The binder covered a largely hydrophobic sheet on a bacterial P-II family nitrogen regulator, together with the helices and loops beside it. The starting design was an 88-residue minibinder that met this surface with its first two helices.

The target sequence was: MYLLILVLEQNSLLPEILEKLLEAGVTGTTVLNSVGMGRLLAQYGKDSPVGQVVKEKLRKGNYTNKTLFAVIRSEEILDRAVDTINELVGDLEKPDTGIMFTIKLDRAFGLI

The starting binder sequence was: SPNRIANAIAAMAQQIAYEIEEGEPYSLEQLRQIIFVNRVLIEAVEEGNIEVSDEPGNGNGSFTKAELLALLREALEKAEEKAERLSQ

Co-folded model of the target and the binder:
Amino acid sequence: MYLLILVLEQNSLLPEILEKLLEAGVTGTTVLNSVGMGRLLAQYGKDSPVGQVVKEKLRKGNYTNKTLFAVIRSEEILDRAVDTINELVGDLEKPDTGIMFTIKLDRAFGLI
Amino acid sequence: SPNRIANAIAAMAQQIAYEIEEGEPYSLEQLRQIIFVNRVLIEAVEEGNIEVSDEPGNGNGSFTKAELLALLREALEKAEEKAERLSQ
Repeated sequence: MYLLILVLEQNSLLPEILEKLLEAGVTGTTVLNSVGMGRLLAQYGKDSPVGQVVKEKLRKGNYTNKTLFAVIRSEEILDRAVDTINELVGDLEKPDTGIMFTIKLDRAFGLI
Repeated sequence: SPNRIANAIAAMAQQIAYEIEEGEPYSLEQLRQIIFVNRVLIEAVEEGNIEVSDEPGNGNGSFTKAELLALLREALEKAEEKAERLSQ
């Protein structure tokens, strides 16, 4: 089991990243200031409370750091998630992009 | 890259603590995830699995191990207190 942490300095891609993480099989994701990831991605649309908040911040040009963290069950899902994020964000080593890192968990317990 | 990871963790912990103090309406599910992640990160920092600069912070967001742990523990405590209130 793995913890994925993604910090974005430019967060215009966040809705698409959340969509792609769900397609990769990631559940149990949290974005600071958001509802649980699974419910958010299952309810794509203008009318979701989180979707409207994200849309308004983007429309106003309010760029802040956003932090996403996800608990990922398998290495195969993690590899898909990392590959998808890299495709969308590009080279995270560029200035003013962000950072992604992972931590291997020795064992899983409880629902996260 | 070690400084970037430590700085990202510190920024996340500060943001969590600030948002909880300001009344951000995190759900119980979100708070449980925040609690879990902060516990994982505290253990990783304590065990040396996250490399942290030995130099004192002096501009540009460098953090000592002790400073990083203090930020993580503050965020954890605030999230635990709020989760307990919501679970009643």

All structures and effects on binding were computed, and none was tested experimentally. Each candidate was made from, and compared with, the best design so far, termed the incumbent. Mutated positions belong to the binder, and the residues they touched belong to the target.

The first candidate combined I to L at position 9, in the first helix, with F to Y at position 36 and V to P at position 37, in the second. I9 had touched target F101, F36 had touched V71, and V37 had touched L3 and F69. The mutations made predicted binding far weaker. No reliable complex emerged; proline probably disrupted the helix, although its effect was not isolated.

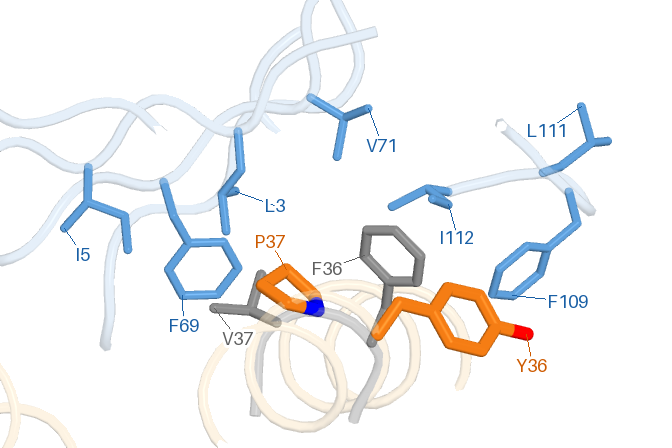
F to Y at position 36 and V to P at position 37, overlaid on the earlier pose near target L3, F69 and V71, with old side chains gray, new ones orange and target residues blue. Each close-up shows one of several predicted models, with close polar atoms joined by dashes; a bond that most other predictions lack is treated as absent in the text.

Next came I to Y at position 9 and V to Y at position 37, again facing target F101, L3 and F69. This variant was predicted to bind far worse and was dropped. Its placement was uncertain, perhaps because the sheet could not accommodate both large rings.

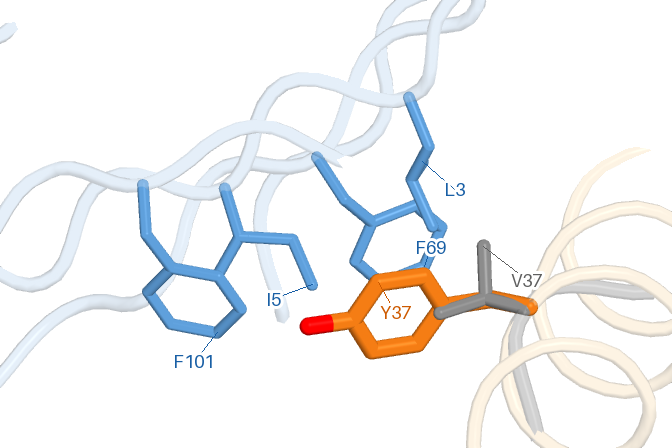
V to Y at position 37, overlaid on the earlier pose near target L3, I5 and F69.

Q to K at position 30 altered a second-helix residue that grazed target V31. With lysine installed, the binder was predicted to be about equivalent, and the incumbent stayed. K30 lay against target T30 and L32 and hydrogen-bonded to the V31 backbone, without evident benefit.

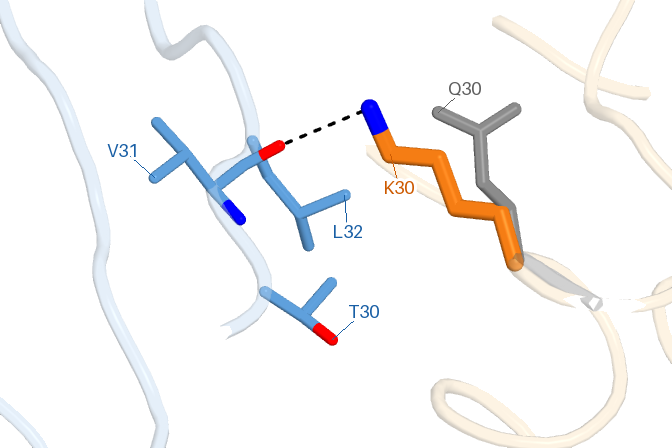
Q to K at position 30 near target T30, V31 and L32, with the old binder overlaid on the new pose.

I to W at position 5 enlarged a first-helix residue resting on target I99 and F101. The mutation made predicted binding far weaker. No dependable pose was found, suggesting that the indole was too bulky for this site.

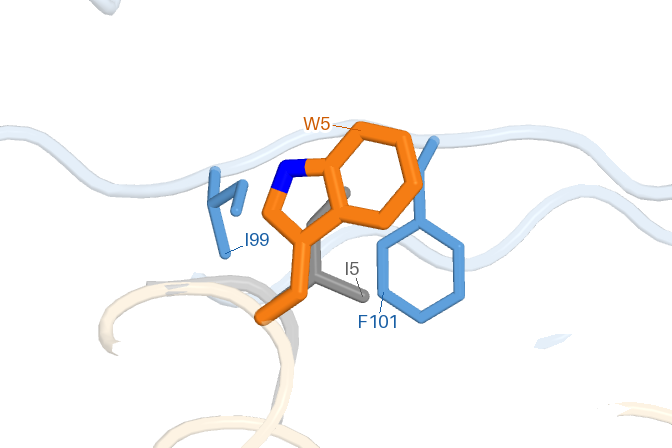
I to W at position 5, overlaid on the earlier pose near target I99 and F101.

V to L at position 37 lengthened the side chain against target L3 and F69. This variant was predicted to bind better and became the incumbent. The pose shifted, with L37 retaining only F69. Binder M12 replaced binder L41 against target I5, while binder Q15 and E19 gained hydrogen bonds to the target's N33 backbone and Y63, respectively. Leucine, which suits helices better than valine, may have helped by reseating the interface.

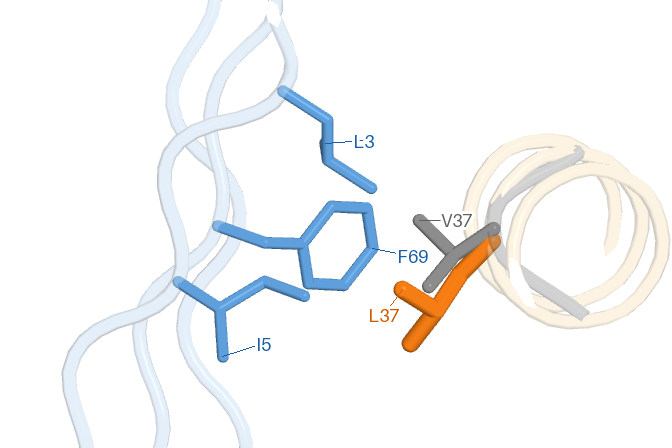
V to L at position 37 near target L3, I5 and F69, with the old binder overlaid on the new pose.

E to D at position 19 shortened the first-helix partner of target Y63. With aspartate installed, the binder was expected to perform similarly and was not retained. The pose moved and D19 only brushed target N33 and S34, implying that the hydrogen bond was dispensable.

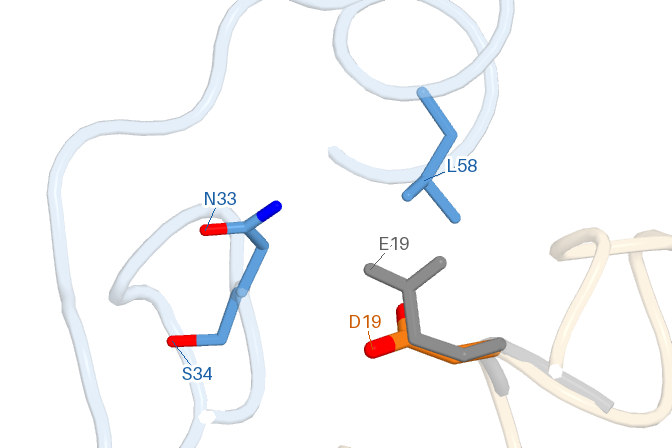
E to D at position 19 near target N33, S34 and L58, with the old binder overlaid on the new pose.

Y to W at position 18, in the first helix against target K55 and L58, was paired with L to W at position 37, against F69. Together they weakened predicted binding and were discarded. In a shifted pose, W18 additionally reached target L41, K46, G51 and V54, and W37 added L3 and V71. However, binder Q15 lost its bond to target N33 and binder F36 left V71, so the rings may have displaced useful interactions.

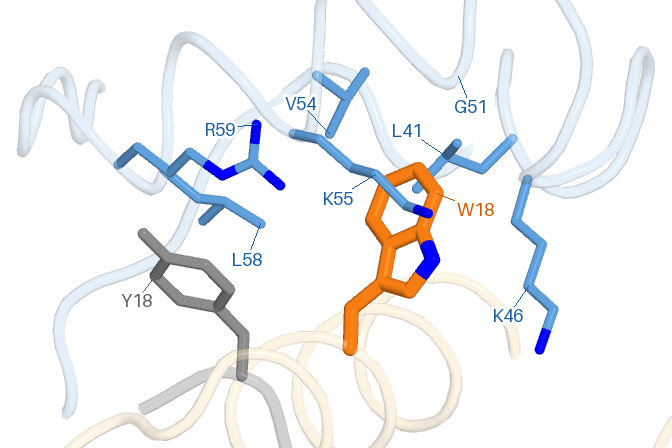
Y to W at position 18 near target L41, K46, V54, K55 and L58.

V to P at position 40 and L to I at position 41 both altered the second helix. V40 had rested on target L3 and L105, while binder L41 skimmed target I5 and I103. This variant was rejected, with far worse predicted binding. P40 kept only L105, although I41 engaged target L3, I5 and I103. Proline, lacking a backbone hydrogen-bond donor, was again the likely but unproven cause.

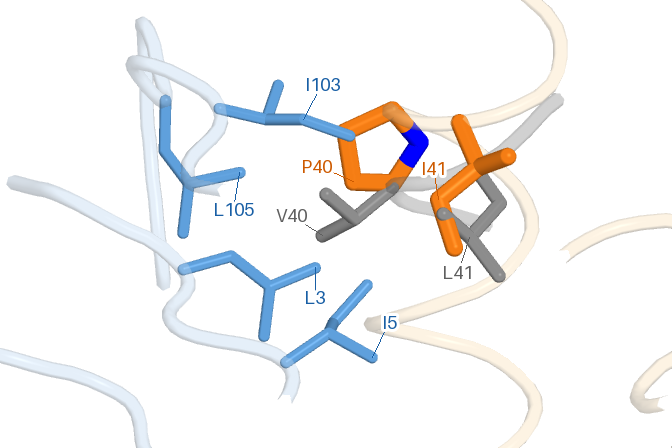
V to P at position 40 and L to I at position 41 near target L3, I5, I103 and L105.

N to Q at position 49 extended a loop residue with no persistent target contact. With glutamine installed, the binder was predicted to be superior and became the incumbent. Q49 lay against target I103 and K104 and hydrogen-bonded to the K104 backbone. The extra methylene apparently brought the amide within reach of that strand.

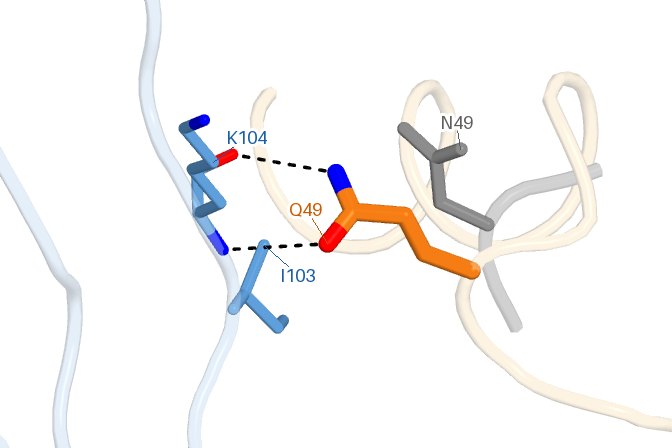
N to Q at position 49 near target I103 and K104.

The next candidate combined M to L at position 12, Q to V at position 15 and G to A at position 61. In the first helix, M12 had touched target I5 and T67, and Q15 had bonded to the N33 and S34 backbone; G61, in a loop, grazed A42. The mutations strengthened predicted binding and were all carried forward. L12 met target L32 and T67, V15 met S34, V35 and L58, and A61 brushed target L41. Hydrophobic packing plausibly outweighed the lost hydrogen bonds, though no single mutation could be credited.

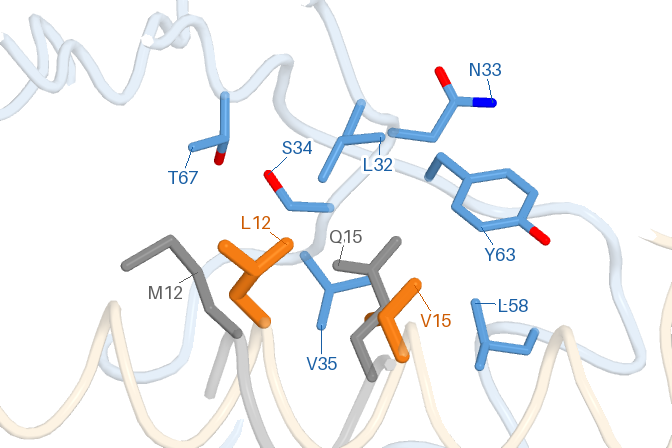
Q to V at position 15 and M to L at position 12 near target L32, S34, V35, L58 and T67.

Q to I at position 14 replaced a first-helix residue touching target V54. The variant showed neither gain nor loss in predicted binding and was set aside. I14 still touched only V54, suggesting that hydrophobicity alone was insufficient.

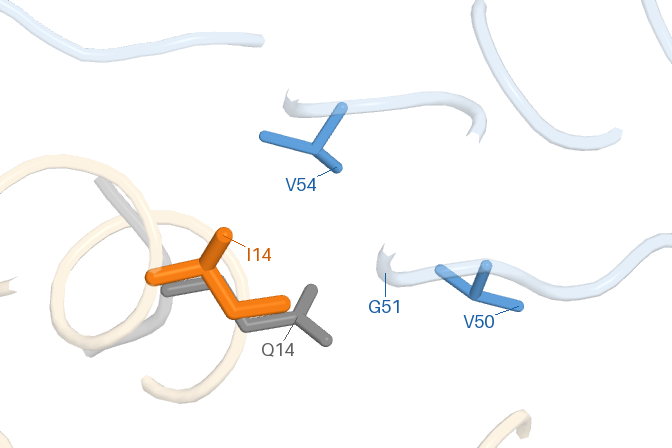
Q to I at position 14 near target V50, G51 and V54.

A to Y at position 11 enlarged a first-helix residue against target M37. With tyrosine installed, predicted affinity was comparable, and the incumbent stood. The ring added target G38 and L41, so there appeared to be room here but little reward for filling it.

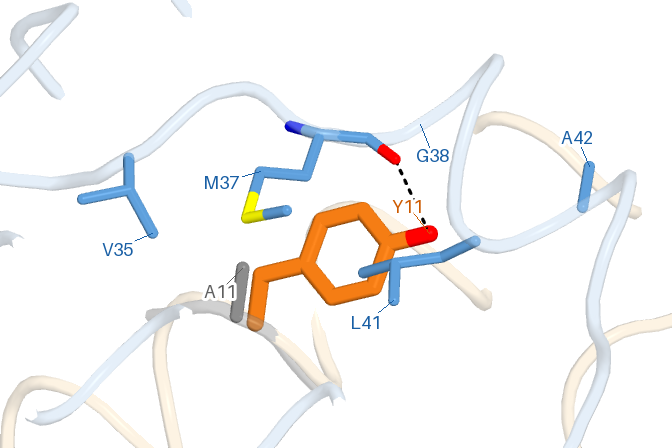
A to Y at position 11 near target M37, G38 and L41.

A to G at position 10, a first-helix site without lasting target contact, accompanied Q to F at position 14, against target V54. The pair made predicted binding stronger and was adopted. G10 remained unengaged, whereas F14 touched target L41, K46, V54 and K55. Binder N7 and F63 gained target R39 and A42, respectively, while binder A11 lost M37. The ring probably suited the aliphatic residues and lysine stems, although a contribution from glycine could not be excluded.

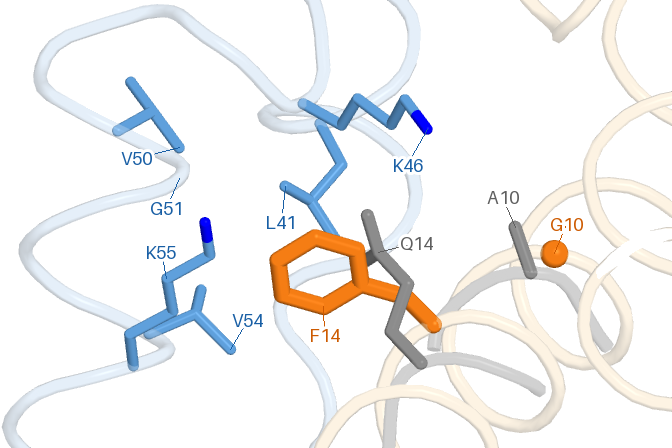
Q to F at position 14 and A to G at position 10, with target L41, K46, V54 and K55.

N to D at position 60 changed a loop residue lightly touching target R39. This variant was predicted to bind about equally and was not kept. D60 remained at the margin of R39, presumably too peripheral for the opposite charges to matter.

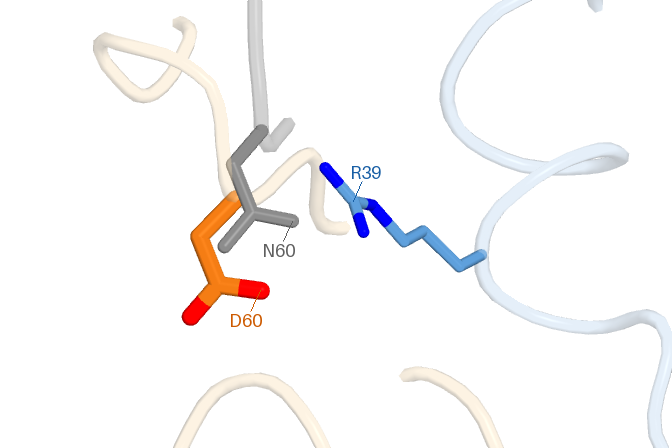
N to D at position 60 near target R39.

Q to M at position 33 altered a second-helix residue against target T30 and F69. With methionine installed, modelled binding was much the same, leaving the incumbent in place. M33 added target I112, and binder E43 formed a salt bridge with target R107; these contacts did not explain the absence of a gain.

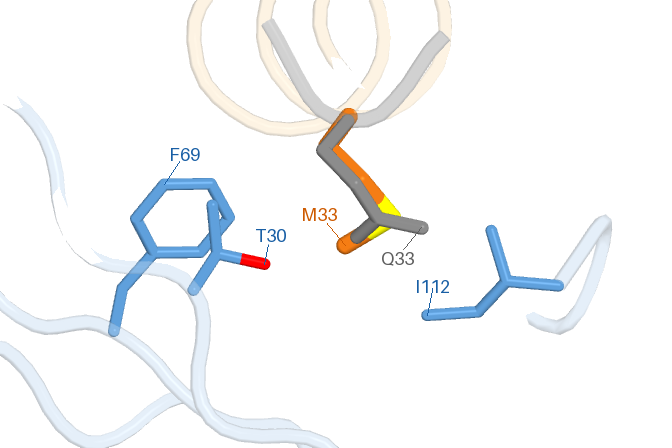
Q to M at position 33 near target T30, F69 and I112.

Y to D at position 18 removed the ring lying on target K55 and L58. The mutation made little difference to predicted binding and was not adopted. D18 kept both contacts, and attraction to the lysine may have offset the smaller surface.

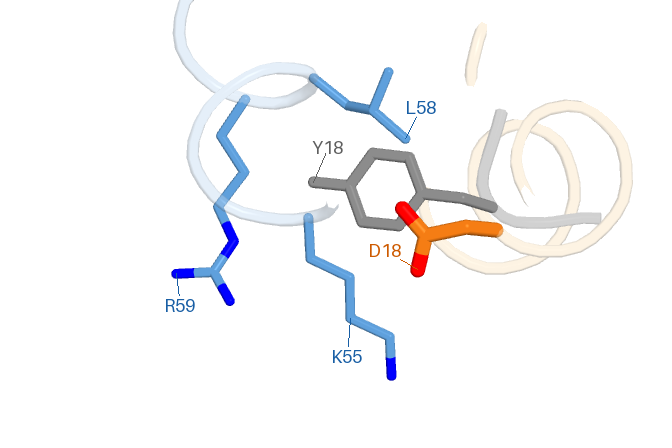
Y to D at position 18 near target K55, L58 and R59.

The best design thus carried G10, L12, F14, V15, L37, Q49 and A61, and was predicted to bind far better than the starting design, with a confidently modelled interface.

Its sequence was: SPNRIANAIGALAFVIAYEIEEGEPYSLEQLRQIIFLNRVLIEAVEEGQIEVSDEPGNGNASFTKAELLALLREALEKAEEKAERLSQ

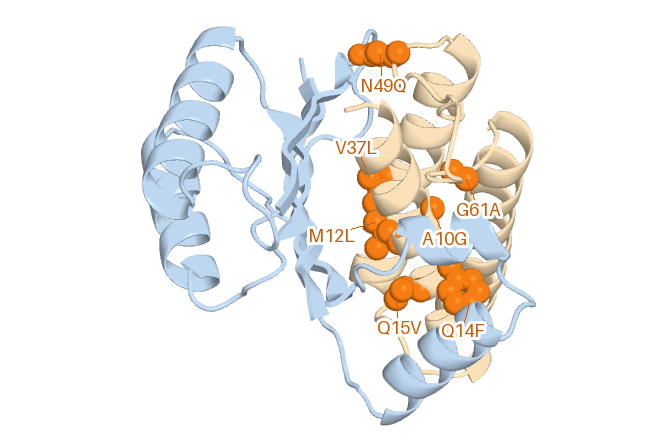
The final complex, with the target pale blue, the binder pale orange and side chains differing from the start as orange spheres.

Overall, the predictions favored medium-sized aliphatic side chains against the target's sheet: binder I5 and I9 on F101, L12 on L32 and T67, L37 on F69, and V40 on L3, I103 and L105, alongside aromatic F36 on V71. Toward the target's helices they favored binder F14 and V15, each introduced with other mutations, and at position 49 an amide long enough to reach the target's K104 backbone. Single mutations at positions 11, 18, 19, 30, 33 and 60 were tolerated without predicted gain, even when they added contacts. The predictions argued against tryptophan at position 5 and, on evidence from combined mutations only, against large aromatics at position 37 and proline within the second helix.